Mutational analysis of a nanobody designed against UPF0102 protein BABL1_gene_376

Target, UPF0102 protein BABL1_gene_376 from Candidatus Dependentiae: MKDKITLGLEGENLVAQYLEDKGFEIIDKNYRTKYGEIDIIARNNDLISFVEVKLRQNPKFYLSDLISLSKQNKIIRTALNYTMVKGLSNYILRFDVALVEVFNDTVNINYIENAFTKLD

Starting nanobody, numbered sequentially along the chain: QVQLQESGGGLVQAGGSLRLSCAASGSGVSRRSRTWYRQAPGKQREWVATMYRSGLTTYASSVEGRFTLSRDNAKNTVYLQMNSLKPEDTAVYYCNLYRGAQQYWGQGTQVTVSS

Modelled complex:
Amino acid sequence: MKDKITLGLEGENLVAQYLEDKGFEIIDKNYRTKYGEIDIIARNNDLISFVEVKLRQNPKFYLSDLISLSKQNKIIRTALNYTMVKGLSNYILRFDVALVEVFNDTVNINYIENAFTKLD
Amino acid sequence: QVQLQESGGGLVQAGGSLRLSCAASGSGVSRRSRTWYRQAPGKQREWVATMYRSGLTTYASSVEGRFTLSRDNAKNTVYLQMNSLKPEDTAVYYCNLYRGAQQYWGQGTQVTVSS
């Protein structure tokens, strides 16, 4: 059965499954605080990746459209809250972006490690 | 070759319960995530619930609190317990497994909820 991929939660599920194939364990999804929201939280050994999922149906890339500085700060604050609440202070934190690109019923994931950092 | 087999569908009255099973066979399927989708006639396929390898479960808002995922890793089987069923839950339910860039689908199992 060949079906058109819809946006939203299906894209996040595909990224989560992609991360599992790469050896990550999905430890949370759609984590929300008053400061912001994180789409996927995944762990691999001593690394926790906080992943923002972006759905793209057009291959044009604008660097300024990836994640605004305001959104980056919200994600970072939310991630720090997560690590404090869950007792994960000994982990290396990484902030990633997953681009889910849908073209003519094909789906590709363009995964960008270290898309931003706390000091930037 | 990866194969998925859904079972447990049927006809039930509103308020009733059913348990669906998704058994996986083939190489590379051990403890992989499983996702349930459903499709009613004339409607788009709808995500229902996902069980991740970690054991984390997620649910669509329309079924949260009524449907529960569980698994038996020895049998490579994921179960969807559906309680408090409503006529709008009537659909063919499909199990999906993702391995690498490949998606694998079962044949589907029909669930019909009468009012």

All structures and changes in binding were computed, not measured.

Variant 1. Tyr52Gly/Ser54Gly, in CDR2, gave a far poorer predicted binder than the starting design. Tyr52 had hydrogen-bonded to target Asn13 and lain against Ala16, Glu20, Ile26 and Lys29, while Ser54 had touched target Glu25 and bonded to the Ile26 backbone. The variant could not be placed reliably on the target. Two glycines probably removed too much surface and loosened the loop.

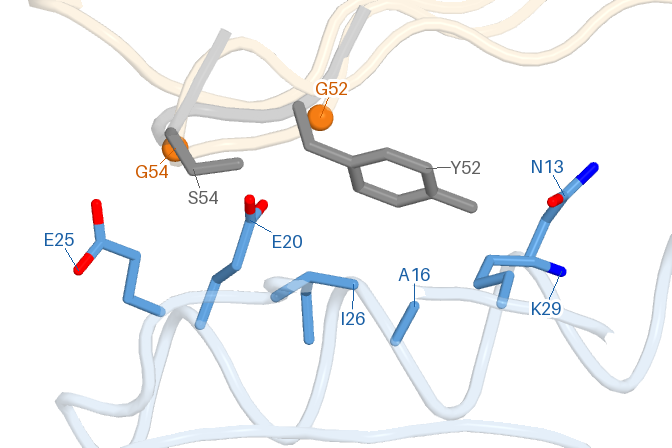
Tyr52Gly/Ser54Gly overlaid on the earlier pose near target Asn13, Glu20 and Ile26, with old side chains in gray, new ones in orange and target residues in blue. Dashes in these pictures mark polar contacts in a single prediction; some don't hold up in repeat predictions, and the text doesn't count them.

Variant 2. With Tyr52Arg, predicted affinity was much lower, and no convincing complex emerged. Although target Glu20 offered an opposite charge, a long, cationic side chain may have been ill suited to the nonpolar patch at target Ala16 and Ile26, with Lys29 close by.

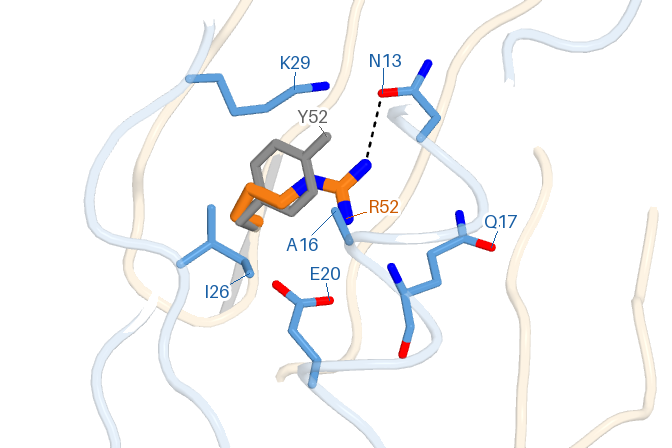
Tyr52Arg beside target Ala16, Glu20, Ile26 and Lys29.

Variant 3. Tyr52Leu was predicted to be beneficial and became the running best. Leucine gave up the hydrogen bond to target Asn13 but still met Ala16, Glu20 and Ile26. Binder Thr50 and Thr58 now engaged Asn13, and binder Ser33 switched its hydrogen bond from target Glu20 to Gln17. A smaller hydrophobic group appeared to fit between the target's helix and strand while leaving Asn13 to its neighbours.

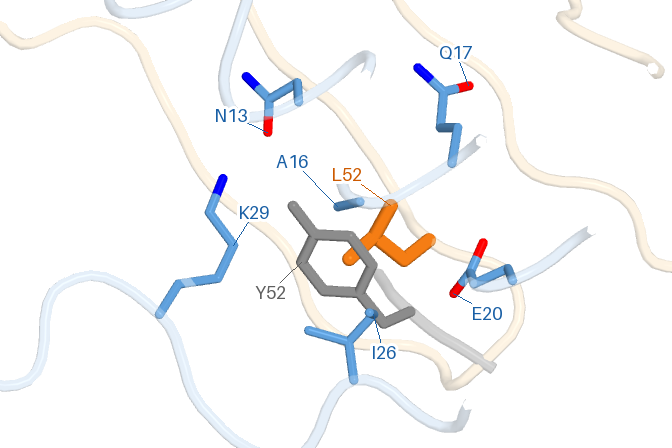
Tyr52Leu with target Asn13, Ala16, Glu20 and Ile26.

Variant 4. Arg32Lys/Thr50Pro/Thr58Ala was predicted to be strongly deleterious, and its binding mode was uncertain. Arg32 in CDR1 had formed a salt bridge with target Asp21. In CDR2, Thr50 had rested against target Asn13 and Thr58 had hydrogen-bonded to it. Alanine lacks the hydroxyl for that bond and proline can distort a strand, but the three effects could not be separated.

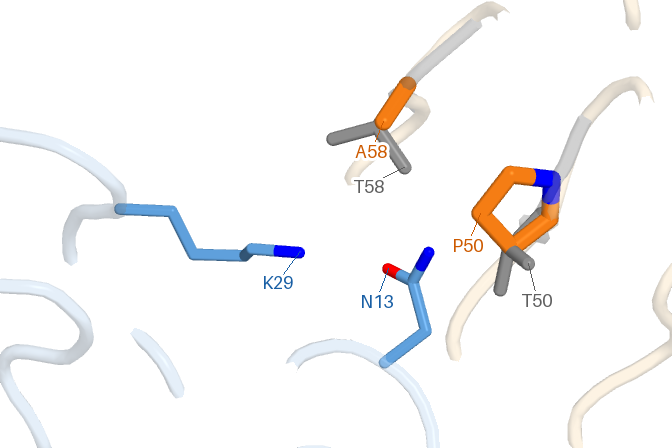
Thr50Pro and Thr58Ala overlaid on the earlier pose, with target Asn13 and Lys29.

Variant 5. Ser54Leu/Tyr98Phe had lower predicted affinity than the running best. Ser54 had by then only grazed the target, and leucine did little more, brushing target Glu25, Ile26 and Ile27. In CDR3, Phe98 lay against target Gln17 as the tyrosine had. Hydrogen bonds appeared elsewhere, so the contacts did not explain the decline.

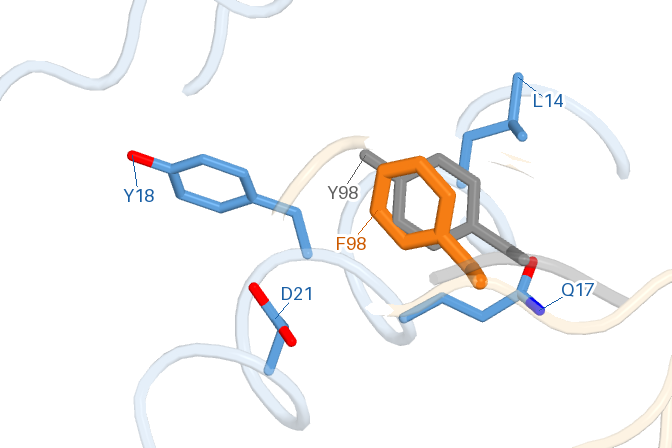
Tyr98Phe with target Leu14, Gln17, Tyr18 and Asp21.

Variant 6. Thr58Ser produced a better predicted binder, which became the running best. Serine retained the hydrogen bond to target Asn13 and lost the contact with Lys29. The backbone of binder Ser54 gained a hydrogen bond to target Glu20, and binder Tyr98 reached target Tyr18. Removing a methyl group while keeping the hydroxyl may have let the nanobody settle more favorably.

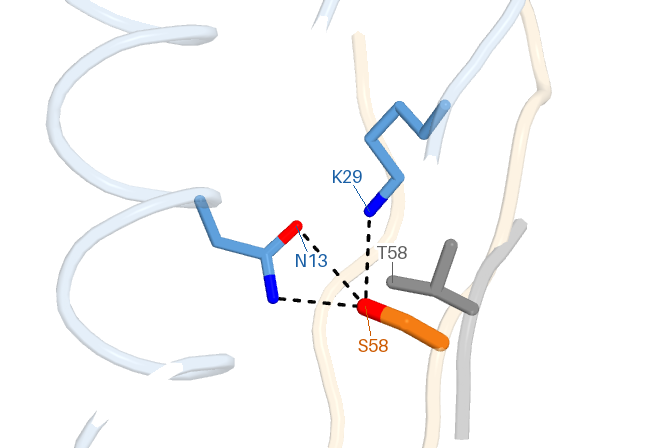
Thr58Ser with target Asn13 and Lys29.

Variant 7. Predicted affinity was far lower for Thr35Tyr/Leu56Asn/Gln102Arg, which yielded no dependable pose. Binder Thr35 had been in marginal contact with target Gln17, and binder Gln102 with target Asp105 and Thr106, whereas Leu56 had covered target Ile26. Crowding by the tyrosine or loss of the nonpolar partner for Ile26 could have been responsible, but no mutation was tested alone.

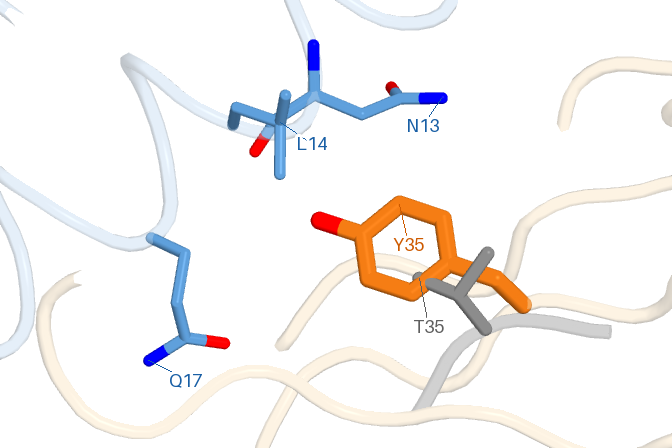
Thr35Tyr near target Asn13, Leu14 and Gln17.

Variant 8. Tyr98Phe/Gln103Tyr, in CDR3, gave higher predicted affinity and was carried forward. Phe98 kept the contacts with target Gln17 and Val107 and exchanged Tyr18 for Leu14 and Ile109. Tyr103 lost the glutamine's backbone hydrogen bond to target Asp105, but still lay against Asp105 and Val107 and added Leu14. Binder Arg45 also formed a salt bridge with target Asp105. The two rings plausibly covered this hydrophobic surface better, although their individual contributions were unresolved.

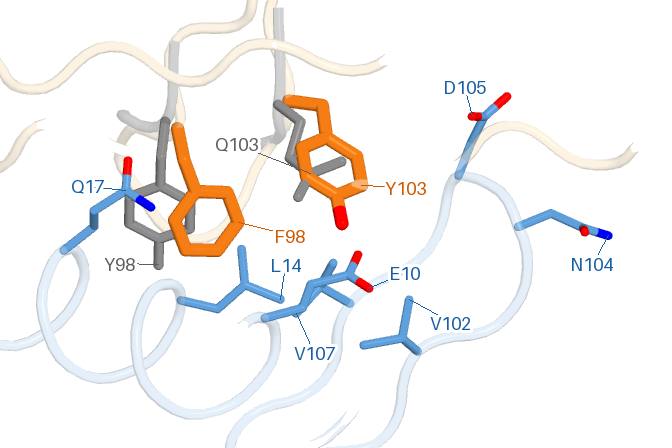
Tyr98Phe/Gln103Tyr with target Leu14, Gln17, Asp105 and Val107.

Variant 9. Leu52Phe/Tyr103Gln was a much poorer predicted binder. Phe52 gained contact with target Asn13 but lost Ile26. The restored Gln103 made no persistent contact, abandoning target Leu14, Asp105 and Val107, and the salt bridge from binder Arg45 disappeared. Both sites thus gave up hydrophobic packing, and either could have driven the result.

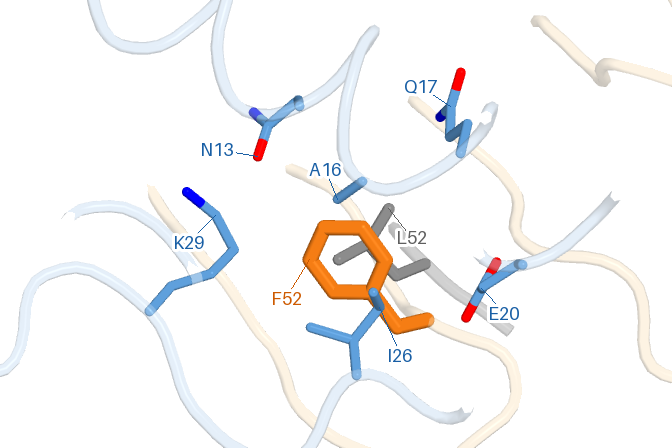
Leu52Phe with target Asn13, Ala16, Glu20, Ile26 and Lys29.

Variant 10. Ala101Leu was predicted to be neutral and was not retained. The CDR3 alanine had scarcely reached target Asp21 and Val107, whereas leucine settled against Tyr18 and Ile109. Binder Phe98 lost its own contact with Ile109, suggesting that packing was redistributed with little net gain.

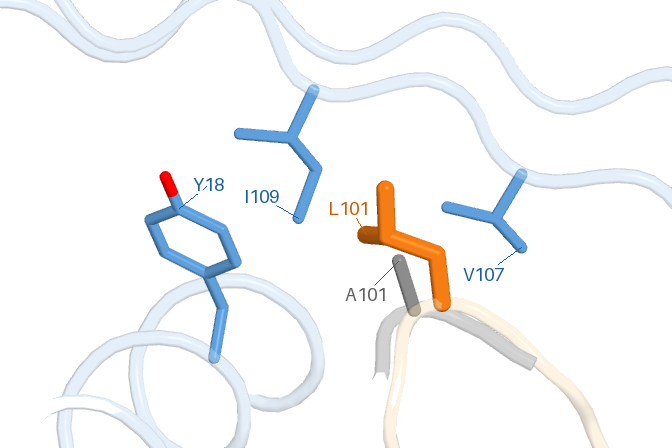
Ala101Leu with target Tyr18, Val107 and Ile109.

Variant 11. Arg99Phe left predicted affinity essentially unchanged, and the running best stood. The arginine in CDR3 had only skimmed target Asp21. Phenylalanine made fuller contact, but an aromatic ring probably gains little from lying against a carboxylate.

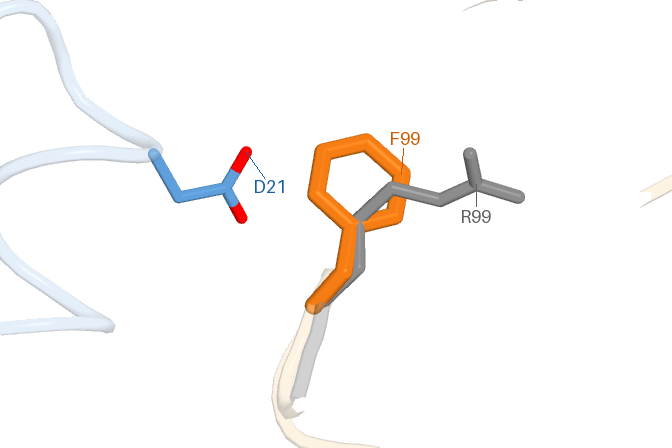
Arg99Phe beside target Asp21.

Variant 12. Ser33Thr, in CDR1, was predicted to be highly deleterious. Serine had both touched and hydrogen-bonded to target Gln17; threonine kept touching it but bonded to Glu20. Binder Tyr37 lost its hydrogen bond to target Glu10, Leu52 its contact with target Lys29, and Phe98 its contact with target Leu14, while CDR3 gained contacts with target Asp21. These scattered changes suggested that the extra methyl group shifted the nanobody on the helix.

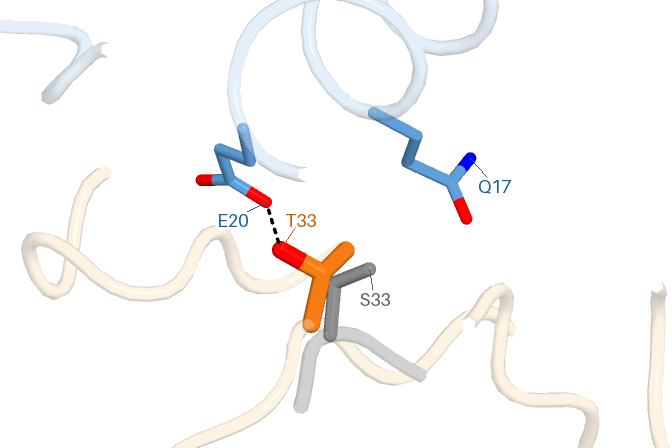
Ser33Thr with target Gln17 and Glu20.

Variant 13. Arg34Leu/Gly100Asn/Ala101Leu had higher predicted affinity and became the running best. Neither arginine nor leucine at binder position 34 contacted the target consistently, and Asn100 preserved the glycine's backbone hydrogen bond to target Asp21. Leu101 again took over target Ile109 from Phe98 and met Tyr18, while binder Ser33 lost its bond to target Gln17. Since Ala101Leu alone had been neutral, the gain presumably required one or both of the other mutations, for reasons not evident from the contacts.

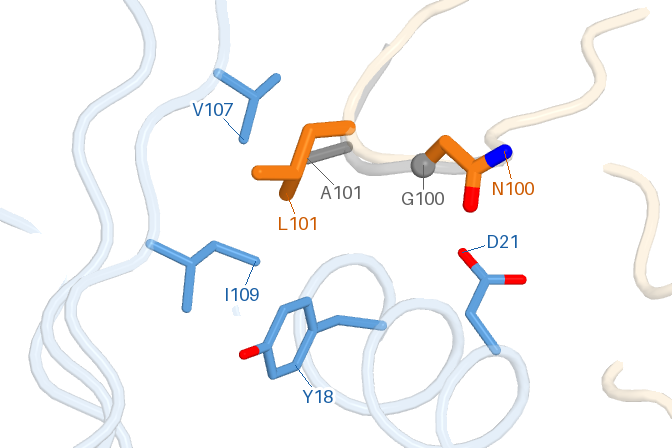
Gly100Asn and Ala101Leu with target Tyr18, Asp21, Val107 and Ile109.

Variant 14. Leu52Ile was a poorer predicted binder. Isoleucine kept the contacts with target Ala16 and Ile26 but lost those with Glu20 and Lys29. As the two residues are isomers, shape seemed to matter here, with branching next to the backbone filling the site less well.

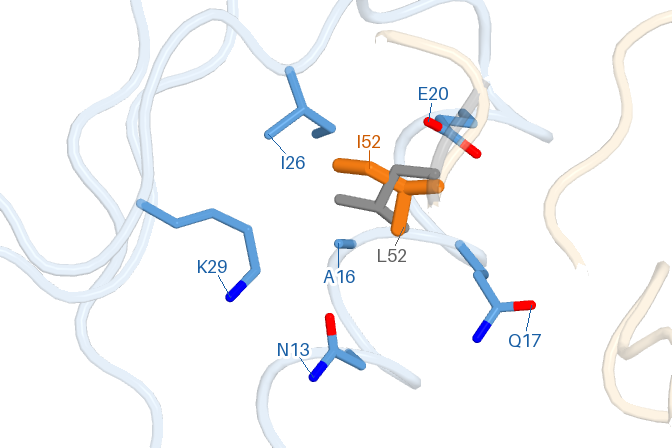
Leu52Ile with target Ala16, Glu20, Ile26 and Lys29.

Variant 15. For Ser58Leu/Tyr59Lys, predicted affinity was far lower. Leu58 lay against target Asn13 and Lys29 but could not reproduce the serine's hydrogen bond to Asn13. Lys59, like the tyrosine, was only just within reach of target Leu9. Binder Trp47 and Ser61 both lost interactions with target Thr6, and new hydrogen bonds from binder Thr50 and Thr57 evidently did not compensate. Either mutation could have been responsible.

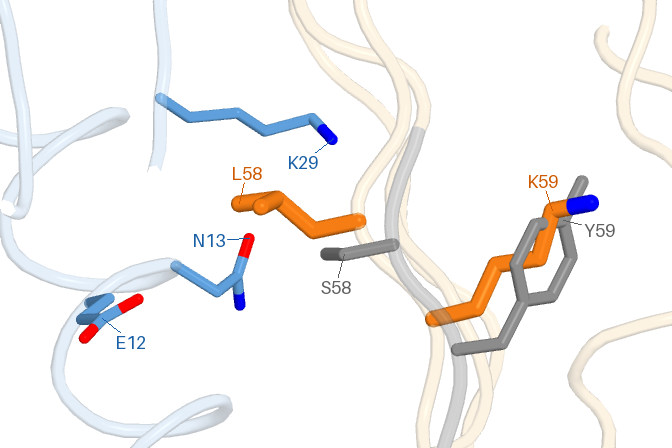
Ser58Leu/Tyr59Lys with target Glu12, Asn13 and Lys29.

Variant 16. Tyr59Arg was predicted to be strongly deleterious, and no reliable complex was obtained. The tyrosine's slight contact with target Leu9 did not account for so large an effect. Its ring may support the nanobody's own structure beside CDR2, which would also be consistent with the result for Ser58Leu/Tyr59Lys.

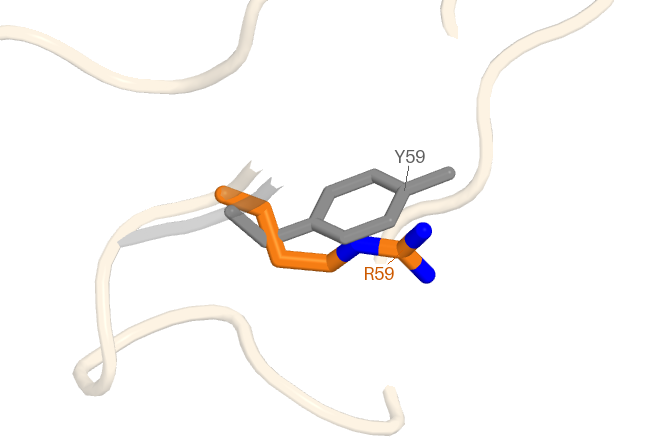
Tyr59Arg overlaid on the earlier pose, with no target residue close enough to be drawn.

Variant 13 was the best design overall and a far better predicted binder than the starting nanobody. It carried Arg34Leu/Tyr52Leu/Thr58Ser/Tyr98Phe/Gly100Asn/Ala101Leu/Gln103Tyr, and its interface was modelled with confidence.

Final sequence: QVQLQESGGGLVQAGGSLRLSCAASGSGVSRRSLTWYRQAPGKQREWVATMLRSGLTSYASSVEGRFTLSRDNAKNTVYLQMNSLKPEDTAVYYCNLFRNLQYYWGQGTQVTVSS

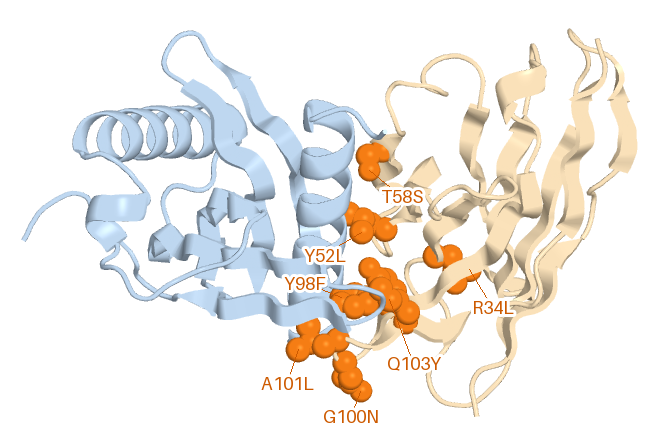
The final complex, with the target in pale blue, the binder in pale orange and side chains that differ from the start as orange spheres.

The predictions favored a binder that covered the nonpolar surfaces on both sides of the target helix running from Thr6 to Asp21. On one side, target Ala16 and Ile26 were best served by leucine at binder position 52, with Leu56 also on Ile26. On the other, target Leu14, Tyr18, Val107 and Ile109 were covered by the binder's aromatic Phe98 and Tyr103 and by Leu101, which brought no gain alone.

Along the helix, the models favored small hydroxyl side chains: binder Ser33 against target Gln17 and Glu20, and Ser58 bonded to target Asn13. Target Asp21 accepted a salt bridge from binder Arg32 and a backbone hydrogen bond from position 100. In the framework, Tyr37 bonded to target Glu10, Trp47 lay on target Thr6, Leu9 and Glu10, and Ser61 bonded to target Asp3 and Thr6, though these three binder positions were never varied.

The predictions disfavored arginine, isoleucine or the original tyrosine at binder position 52, threonine in place of serine at 33 or 58, and arginine in place of Tyr59. Glycines at 52 and 54, proline at 50, tyrosine at 35 and loss of the hydroxyl at 58 also accompanied much lower predicted affinity, but were examined only in combination with other mutations.